# Mutating a minibinder against an exonuclease domain-containing protein

Target, an exonuclease domain-containing protein: MSVLSGPCVAIDFETSGYAAHSACAVGLARIEDGRVTDCFYRLLRPPSARVLFTEIHGLTWPMLRDAPSFAQAWPEAGAILCGAHFLLAHNASFDRRVLLACCRAAGLPAPEAPFLCTLKGSRRSLPLPSKKLNLVCEYFGIALKHHNAASDAQACAEVYLRLRGLGVTDAQMRL

Starting minibinder: DEEELDEAVKAKAKKLGISKKILKKAKKIAKDDDDTEDKIDALAKEAKNEGVAEIVQIMLMAQKDDDYFKVFKKNVKQ

Predicted structure:
Amino acid sequence: MSVLSGPCVAIDFETSGYAAHSACAVGLARIEDGRVTDCFYRLLRPPSARVLFTEIHGLTWPMLRDAPSFAQAWPEAGAILCGAHFLLAHNASFDRRVLLACCRAAGLPAPEAPFLCTLKGSRRSLPLPSKKLNLVCEYFGIALKHHNAASDAQACAEVYLRLRGLGVTDAQMRL
Amino acid sequence: DEEELDEAVKAKAKKLGISKKILKKAKKIAKDDDDTEDKIDALAKEAKNEGVAEIVQIMLMAQKDDDYFKVFKKNVKQ
């Protein structure tokens, strides 16, 4: 059995447009001792009322207009992020970019923990023609309500644990 | 389809005023699994064009999920 890293937090964003800071939902799933121990989910008011991706994630401006901004909501994530050695995401280059852009726009410090990418880990280890989250979840038998940030973050956390169980190291998933 | 994504991204880059040289670099950044943020910032400064960041974002979104590619194709027509 591989030695697991310290606490990790999987993150998934839904975005309303092409601006990196256009987050309109965030999901977090904390891993401790080889299992998901806590979750966090918020709808976020994006910087523009124009929501381009409703047909993908189901979020509309009426659902988002009264949600907290990233600046208002993100400090509430402090407890779930506390002491995390890594942040995890499926295609972590995307979620890291969104996180950094949102923190910058909000005037908030970005988390210092480095990112691990479960897409990168999946590409190294799984016999699939595509390593998109829904197909990787299907491969592992992980339940997924795709395009929902809470479900996607929890699924990413589970994928990470399964990849570690297959011998994929944190270094092999490091951005 | 990779060819379809390339054509749609090329069309968007043209609308944003992004040169072929800069677009080639942006595509490389989006395909790289390494830290992309410093590379994006540097390329946007080199190009003096914040549209570089949008191009990279589009490609990262398409890598995350093919459904984003379908929406992007529709938006390029606009």

All structures and binding outcomes described here were computed rather than measured.

## Around the target's Tyr18 and Arg97

Glutamine 57 to lysine, applied to the starting binder, yielded a much looser predicted binder. In helix 4, Gln57 had rested against the target's Tyr18 and Phe94 and hydrogen-bonded to Arg97. Lysine kept the aromatic contacts but bonded instead to the target's Ser22 and the backbone of Gly17, Tyr18 and Ala19. These bonds may not have repaid the cost of confining a positive charge near Arg97. The starting design remained the template.

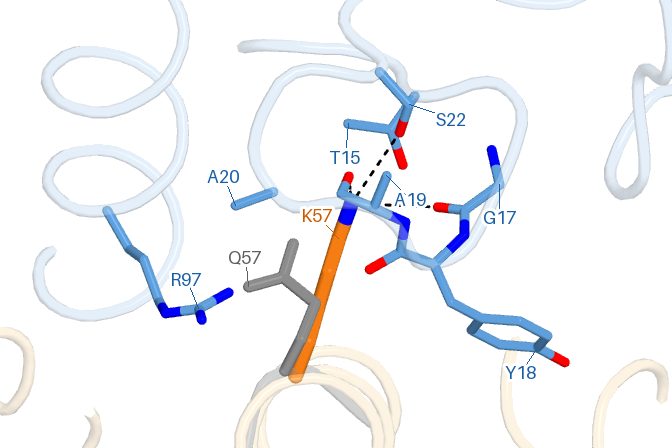
Glutamine 57 to lysine near the target's Gly17, Tyr18, Ala19 and Arg97, with the old side chain gray, the new one orange and target residues blue. Throughout, dashed lines are the polar contacts of just the one model drawn; some don't hold up in repeat predictions, and the text doesn't count them.

The mutant with glutamate 37 to phenylalanine was a predicted hit comparable to the template. Glu37, in helix 3, had formed a salt bridge with the target's Arg97. The ring lay across Arg97, Leu100, Ala101 and Arg104, while the binder's Asp41 paired with Arg104. The new contacts apparently offset the lost bridge, and the template was unchanged.

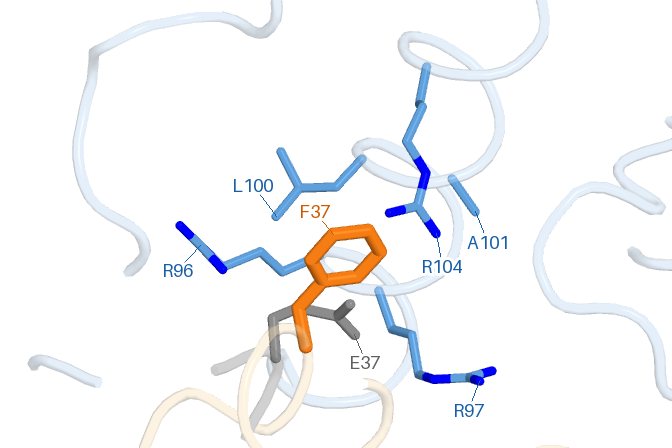
Glutamate 37 to phenylalanine, with the target's Arg97, Leu100, Ala101 and Arg104.

Predicted binding with aspartate 35 to proline, glutamate 54 to leucine and phenylalanine 72 to isoleucine worsened. In the binder's loop, Pro35 touched the target's Ser93 but could not reproduce the aspartate's salt bridge to Arg96. Leu54 and Ile72 both stayed against the target's Tyr18, and Ile72 also reached Phe53. The missing charge and the missing ring were both plausible causes, and the set was dropped.

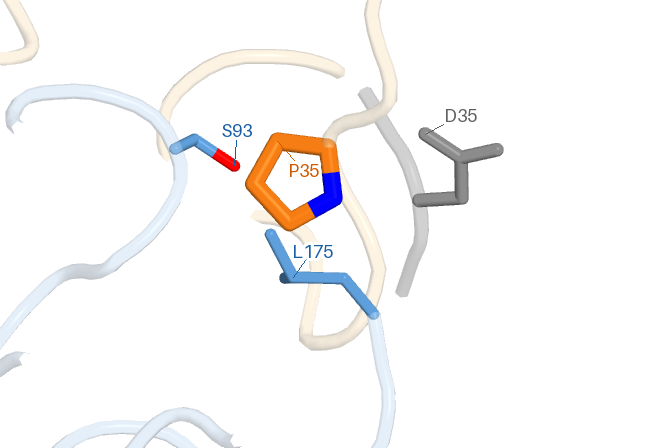
Aspartate 35 to proline near the target's Ser93 and Leu175, with the old binder superimposed on the new pose.

When glutamine 57 to methionine was made, the binder was predicted to bind the target better. Methionine gave up the hydrogen bond to the target's Arg97 and settled against Tyr18, Ala20 and Phe94, while the binder's Gln63 gained a hydrogen bond to Asn91. Taken with the lysine result, this suggested that the largely aromatic site preferred a flexible, nonpolar side chain. This mutant became the template.

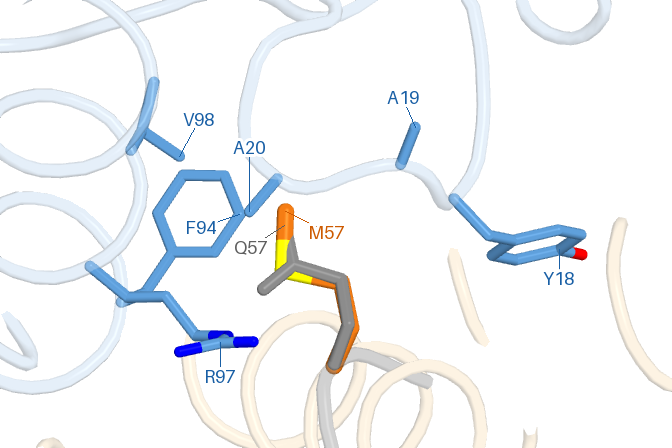
Glutamine 57 to methionine among the target's Tyr18, Ala20, Phe94 and Arg97.

Aspartate 35 to asparagine had a negative predicted consequence for complex formation. Asp35 had paired with the target's Arg96, whereas the neutral amide only grazed Arg96 and Ser93. The binder also lost the bridge from Asp33 to Arg123 and the contacts of Glu37 with Leu100 and Gln63 with Asn91. Since the side chain hardly changed shape, its charge probably mattered, and Asp35 was retained.

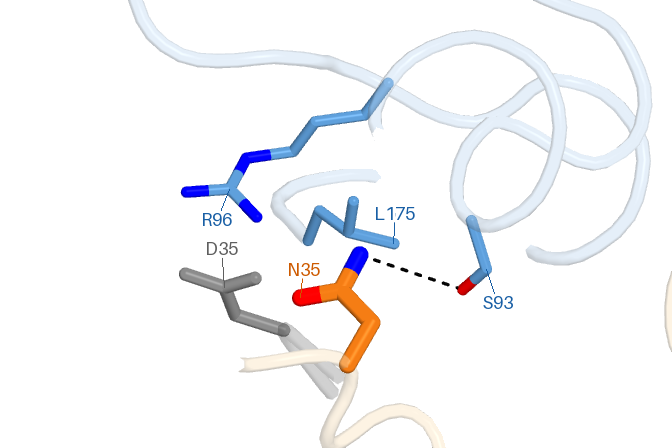
Aspartate 35 to asparagine beside the target's Ser93 and Arg96.

Under threonine 36 to isoleucine, isoleucine 58 to alanine and asparagine 75 to leucine, the modelled interface became stronger. Ile36 sat against the target's Ser93, which threonine had only brushed, and the smaller Ala58 still reached Tyr18. In helix 5, Leu75 replaced a faint contact with Tyr18 by nonpolar packing against Tyr18 and Leu52. Closer packing may have explained the gain, although no mutation could be credited alone. All three entered the template.

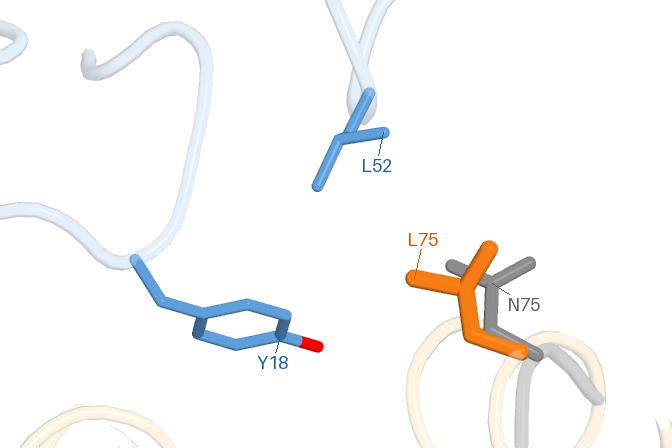
Asparagine 75 to leucine, with the target's Tyr18 and Leu52.

Glutamate 37 to aspartate, applied to this new template, yielded an equivalent predicted binder. The shorter acid no longer reached the target's Leu100, but it kept the salt bridge to Arg97 and added a backbone hydrogen bond there. The binder's Asp41 also paired with Arg97. Either acid seemed adequate, and Glu37 stayed.

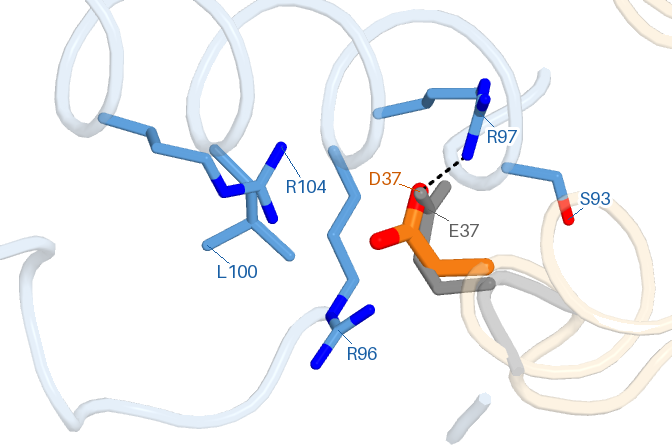
Glutamate 37 to aspartate near the target's Arg97 and Leu100.

The mutant with glutamate 37 to serine, alanine 58 to isoleucine and aspartate 67 to proline was a weaker predicted hit and was set aside. Ser37 hydrogen-bonded to the target's Arg97 in place of the salt bridge, and Ile58 still touched Tyr18. Pro67 scarcely met the target's Ile56, where Asp67 had packed while bonding to His147. New salt bridges formed elsewhere, but the binder's Met61, Lys64 and Val71 each lost packing. Proline may have shifted helix 5, though its effect was not isolated.

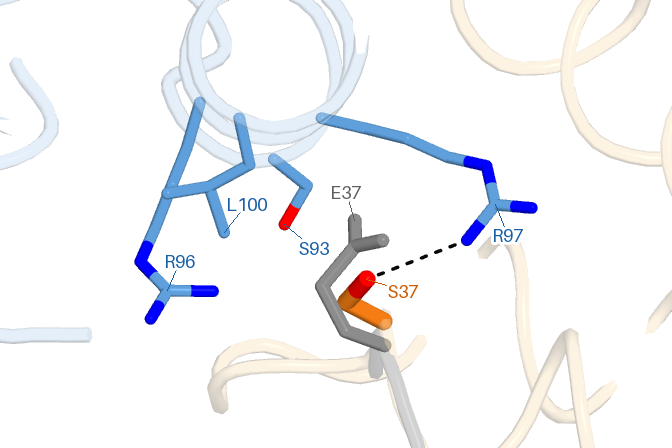
Glutamate 37 to serine, with the target's Arg96, Arg97 and Leu100.

## The binder's loops and helix 5

Predicted binding with aspartate 34 to valine, aspartate 65 to leucine and lysine 74 to histidine worsened sharply. Val34 met the target's Arg123, where the aspartate had made only glancing contacts elsewhere. Leu65 lay against the target's Ile56, giving up hydrogen bonds to His146 and His147, and His74 touched Phe53 instead of pairing with Glu55. The binder's Asp35 also lost its bridge to Arg96. The new packing apparently could not replace these polar interactions, and the template stood.

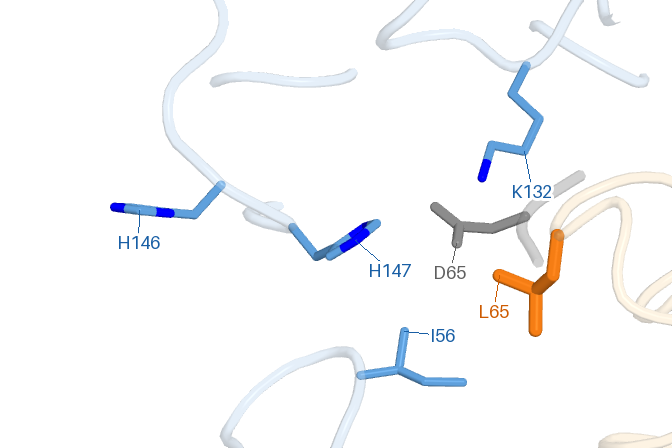
Aspartate 65 to leucine, with the target's Ile56, His146 and His147.

When aspartate 34 to tryptophan, aspartate 66 to tyrosine and valine 71 to leucine were made, the binder was predicted to bind far worse. The complex could not be modelled reliably, so the new contacts were unknown. In the template, Asp66 paired with the target's Lys132 and Val71 fitted against Phe53, Glu55 and Ile56. Lost charge or added bulk could have been responsible, and none of the mutations was kept.

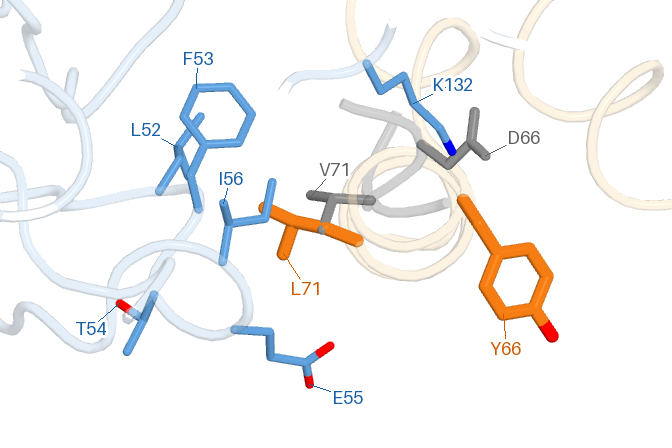
Valine 71 to leucine and aspartate 66 to tyrosine, with the target's Phe53, Glu55, Ile56 and Lys132.

Aspartate 33 to asparagine made no clear difference to predicted complex formation. This loop residue left the target's Lys120 and hydrogen-bonded to Asn91 and Ser93. The binder lost the bridge from Asp35 to Arg96 and a backbone bond from Ala62 to Lys132, so the new bonds may have compensated. Position 33 did not appear to need a charge, but the template kept Asp33.

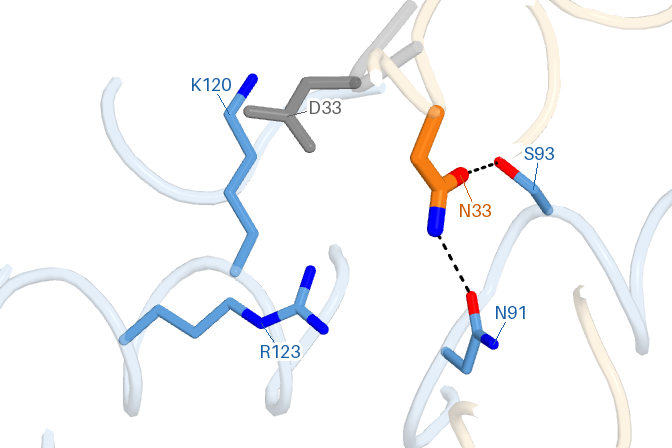
Aspartate 33 to asparagine among the target's Asn91, Ser93, Lys120 and Arg123.

## The aromatic patch at the target's Tyr18, Phe53 and Phe94

Under phenylalanine 72 to valine, the modelled interface became weaker. Both side chains touched the target's Tyr18, but valine offered less surface and no ring. Contacts shifted around the binder too: Leu75 reached Phe53, while Asp65 and Asp66 lost packing against His147 and Lys132. Together with the earlier mutant containing Ile72, this suggested that a broad ring suited Tyr18 better than a branched aliphatic group. Phe72 was retained.

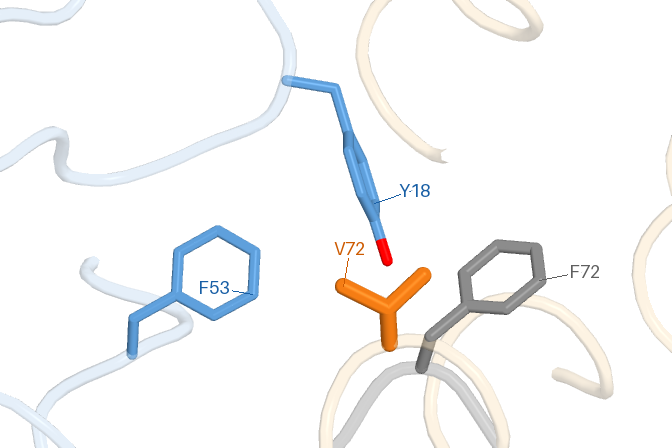
Phenylalanine 72 to valine beside the target's Tyr18 and Phe53.

Leucine 60 to phenylalanine, applied to the template, yielded a much looser predicted binder and was rejected. The ring still lay against the target's Ser93 and Phe94, but the residue's backbone hydrogen bond to Asn91 disappeared. The binder's Lys64 also came close to the like-charged Arg123. The larger side chain probably pushed helix 4 out of its seat.

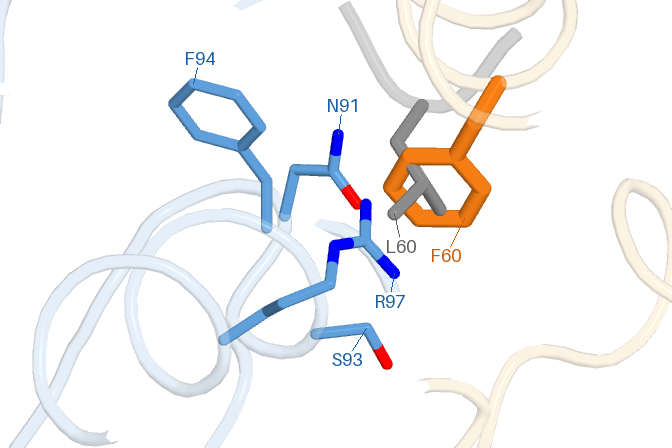
Leucine 60 to phenylalanine, with the target's Asn91, Ser93 and Phe94.

The mutant with isoleucine 36 to alanine, glutamate 54 to leucine and methionine 61 to leucine was a far weaker predicted hit. Ala36 lost hold of the target's Ser93. Leu54 still met Tyr18, and Leu61 kept methionine's partners, Tyr18, Phe53 and Phe94. However, the binder's Glu37 detached from Arg97 and Phe72 from Tyr18. Altered packing may have moved the helices, but the blame could not be apportioned. The template was unchanged.

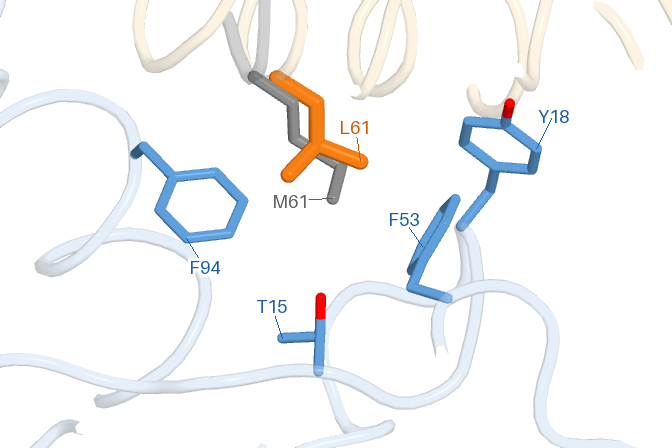
Methionine 61 to leucine among the target's Tyr18, Phe53 and Phe94.

## The rim of the interface and the binder's helix 1

Predicted binding with lysine 12 to glutamate, isoleucine 36 to threonine and lysine 74 to arginine worsened. Position 12, in helix 1, made no lasting target contact in either form, and Arg74 preserved the salt bridge to the target's Glu55. Thr36 only skimmed Ser93, which Ile36 had pressed against. That was the clearest local loss, consistent with a benefit from isoleucine without proving it. The set was discarded.

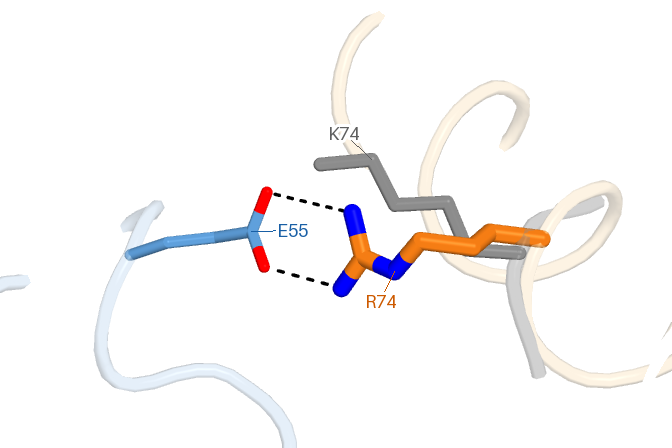
Lysine 74 to arginine opposite the target's Glu55.

When leucine 75 to tyrosine was made, the binder was predicted to bind the target far worse. Tyrosine kept contact with the target's Tyr18 but lost Leu52, and the backbone bond from the binder's Ala62 to Lys132 also went. The long, rigid ring probably could not fit against both residues as leucine had, so Leu75 stayed.

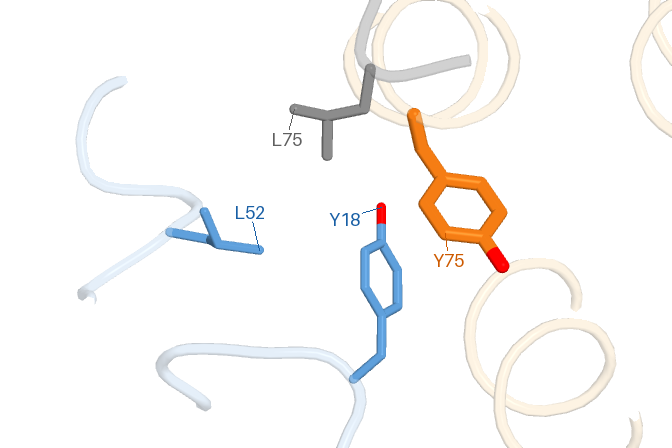
Leucine 75 to tyrosine near the target's Tyr18 and Leu52.

Aspartate 66 to asparagine brought a predicted loss in complex formation. At the start of helix 5, Asp66 had leaned against the target's Lys132 and formed a salt bridge with it, whereas asparagine made only marginal contact. With no other contact changing, this pointed to the negative charge as the useful feature. The template kept Asp66.

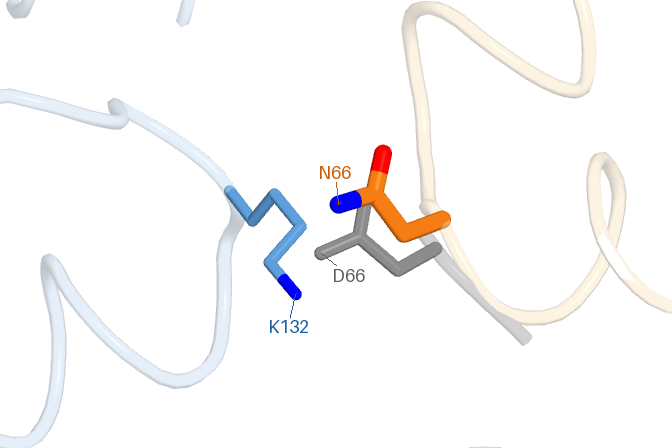
Aspartate 66 to asparagine beside the target's Lys132.

Under leucine 5 to phenylalanine, the modelled interface became stronger. Neither side chain at this helix 1 position held any persistent contact with the target, and the only addition was packing of the binder's Asp35 against the target's Arg96. The contacts did not readily explain the gain, though an indirect effect on the binder's fold was possible. The mutation was carried forward.

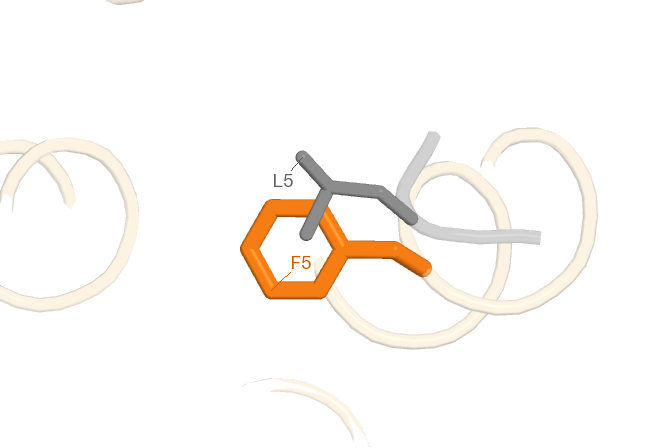
Leucine 5 to phenylalanine, with no target residue close enough to be drawn.

## The assembled interface

That mutant was the best design overall, carrying Phe5, Ile36, Met57, Ala58 and Leu75. Its interface was modelled with confidence, and its predicted binding was far better than that of the starting design.

Final minibinder: DEEEFDEAVKAKAKKLGISKKILKKAKKIAKDDDDIEDKIDALAKEAKNEGVAEIVMAMLMAQKDDDYFKVFKKLVKQ

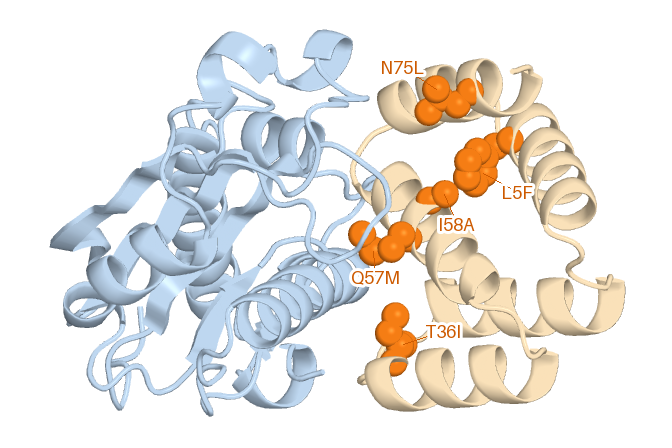
The whole final complex, with the target pale blue, the binder pale orange and side chains that differ from the start as orange spheres.

The predictions favored well-fitted nonpolar side chains over the target's Tyr18, Leu52, Phe53, Ile56 and Phe94. Single mutations supported the binder's flexible Met57, its medium-sized Leu60 and Leu75, and its aromatic Phe72. Ile36, Ala58, Met61 and Val71 also contributed contacts, but were only changed in combinations. Phe5 was favored away from the interface, for unclear reasons.

Around this core, the predictions favored complementary charges, most clearly the binder's Asp35 facing the target's Arg96 and Asp66 facing Lys132. The final model also paired the binder's Lys64 with Asp12 and Asp95, Lys74 with Glu55, and Asp65 with His146 and His147, although these were not tested individually. Binder positions 33 and 37 were more forgiving: the first accepted an amide, and the second either acid or phenylalanine. The changes to avoid, by these predictions, were lysine at 57, bulky rings at 60 or 75, a small branched side chain at 72, and removal of the negative charge at 35 or 66.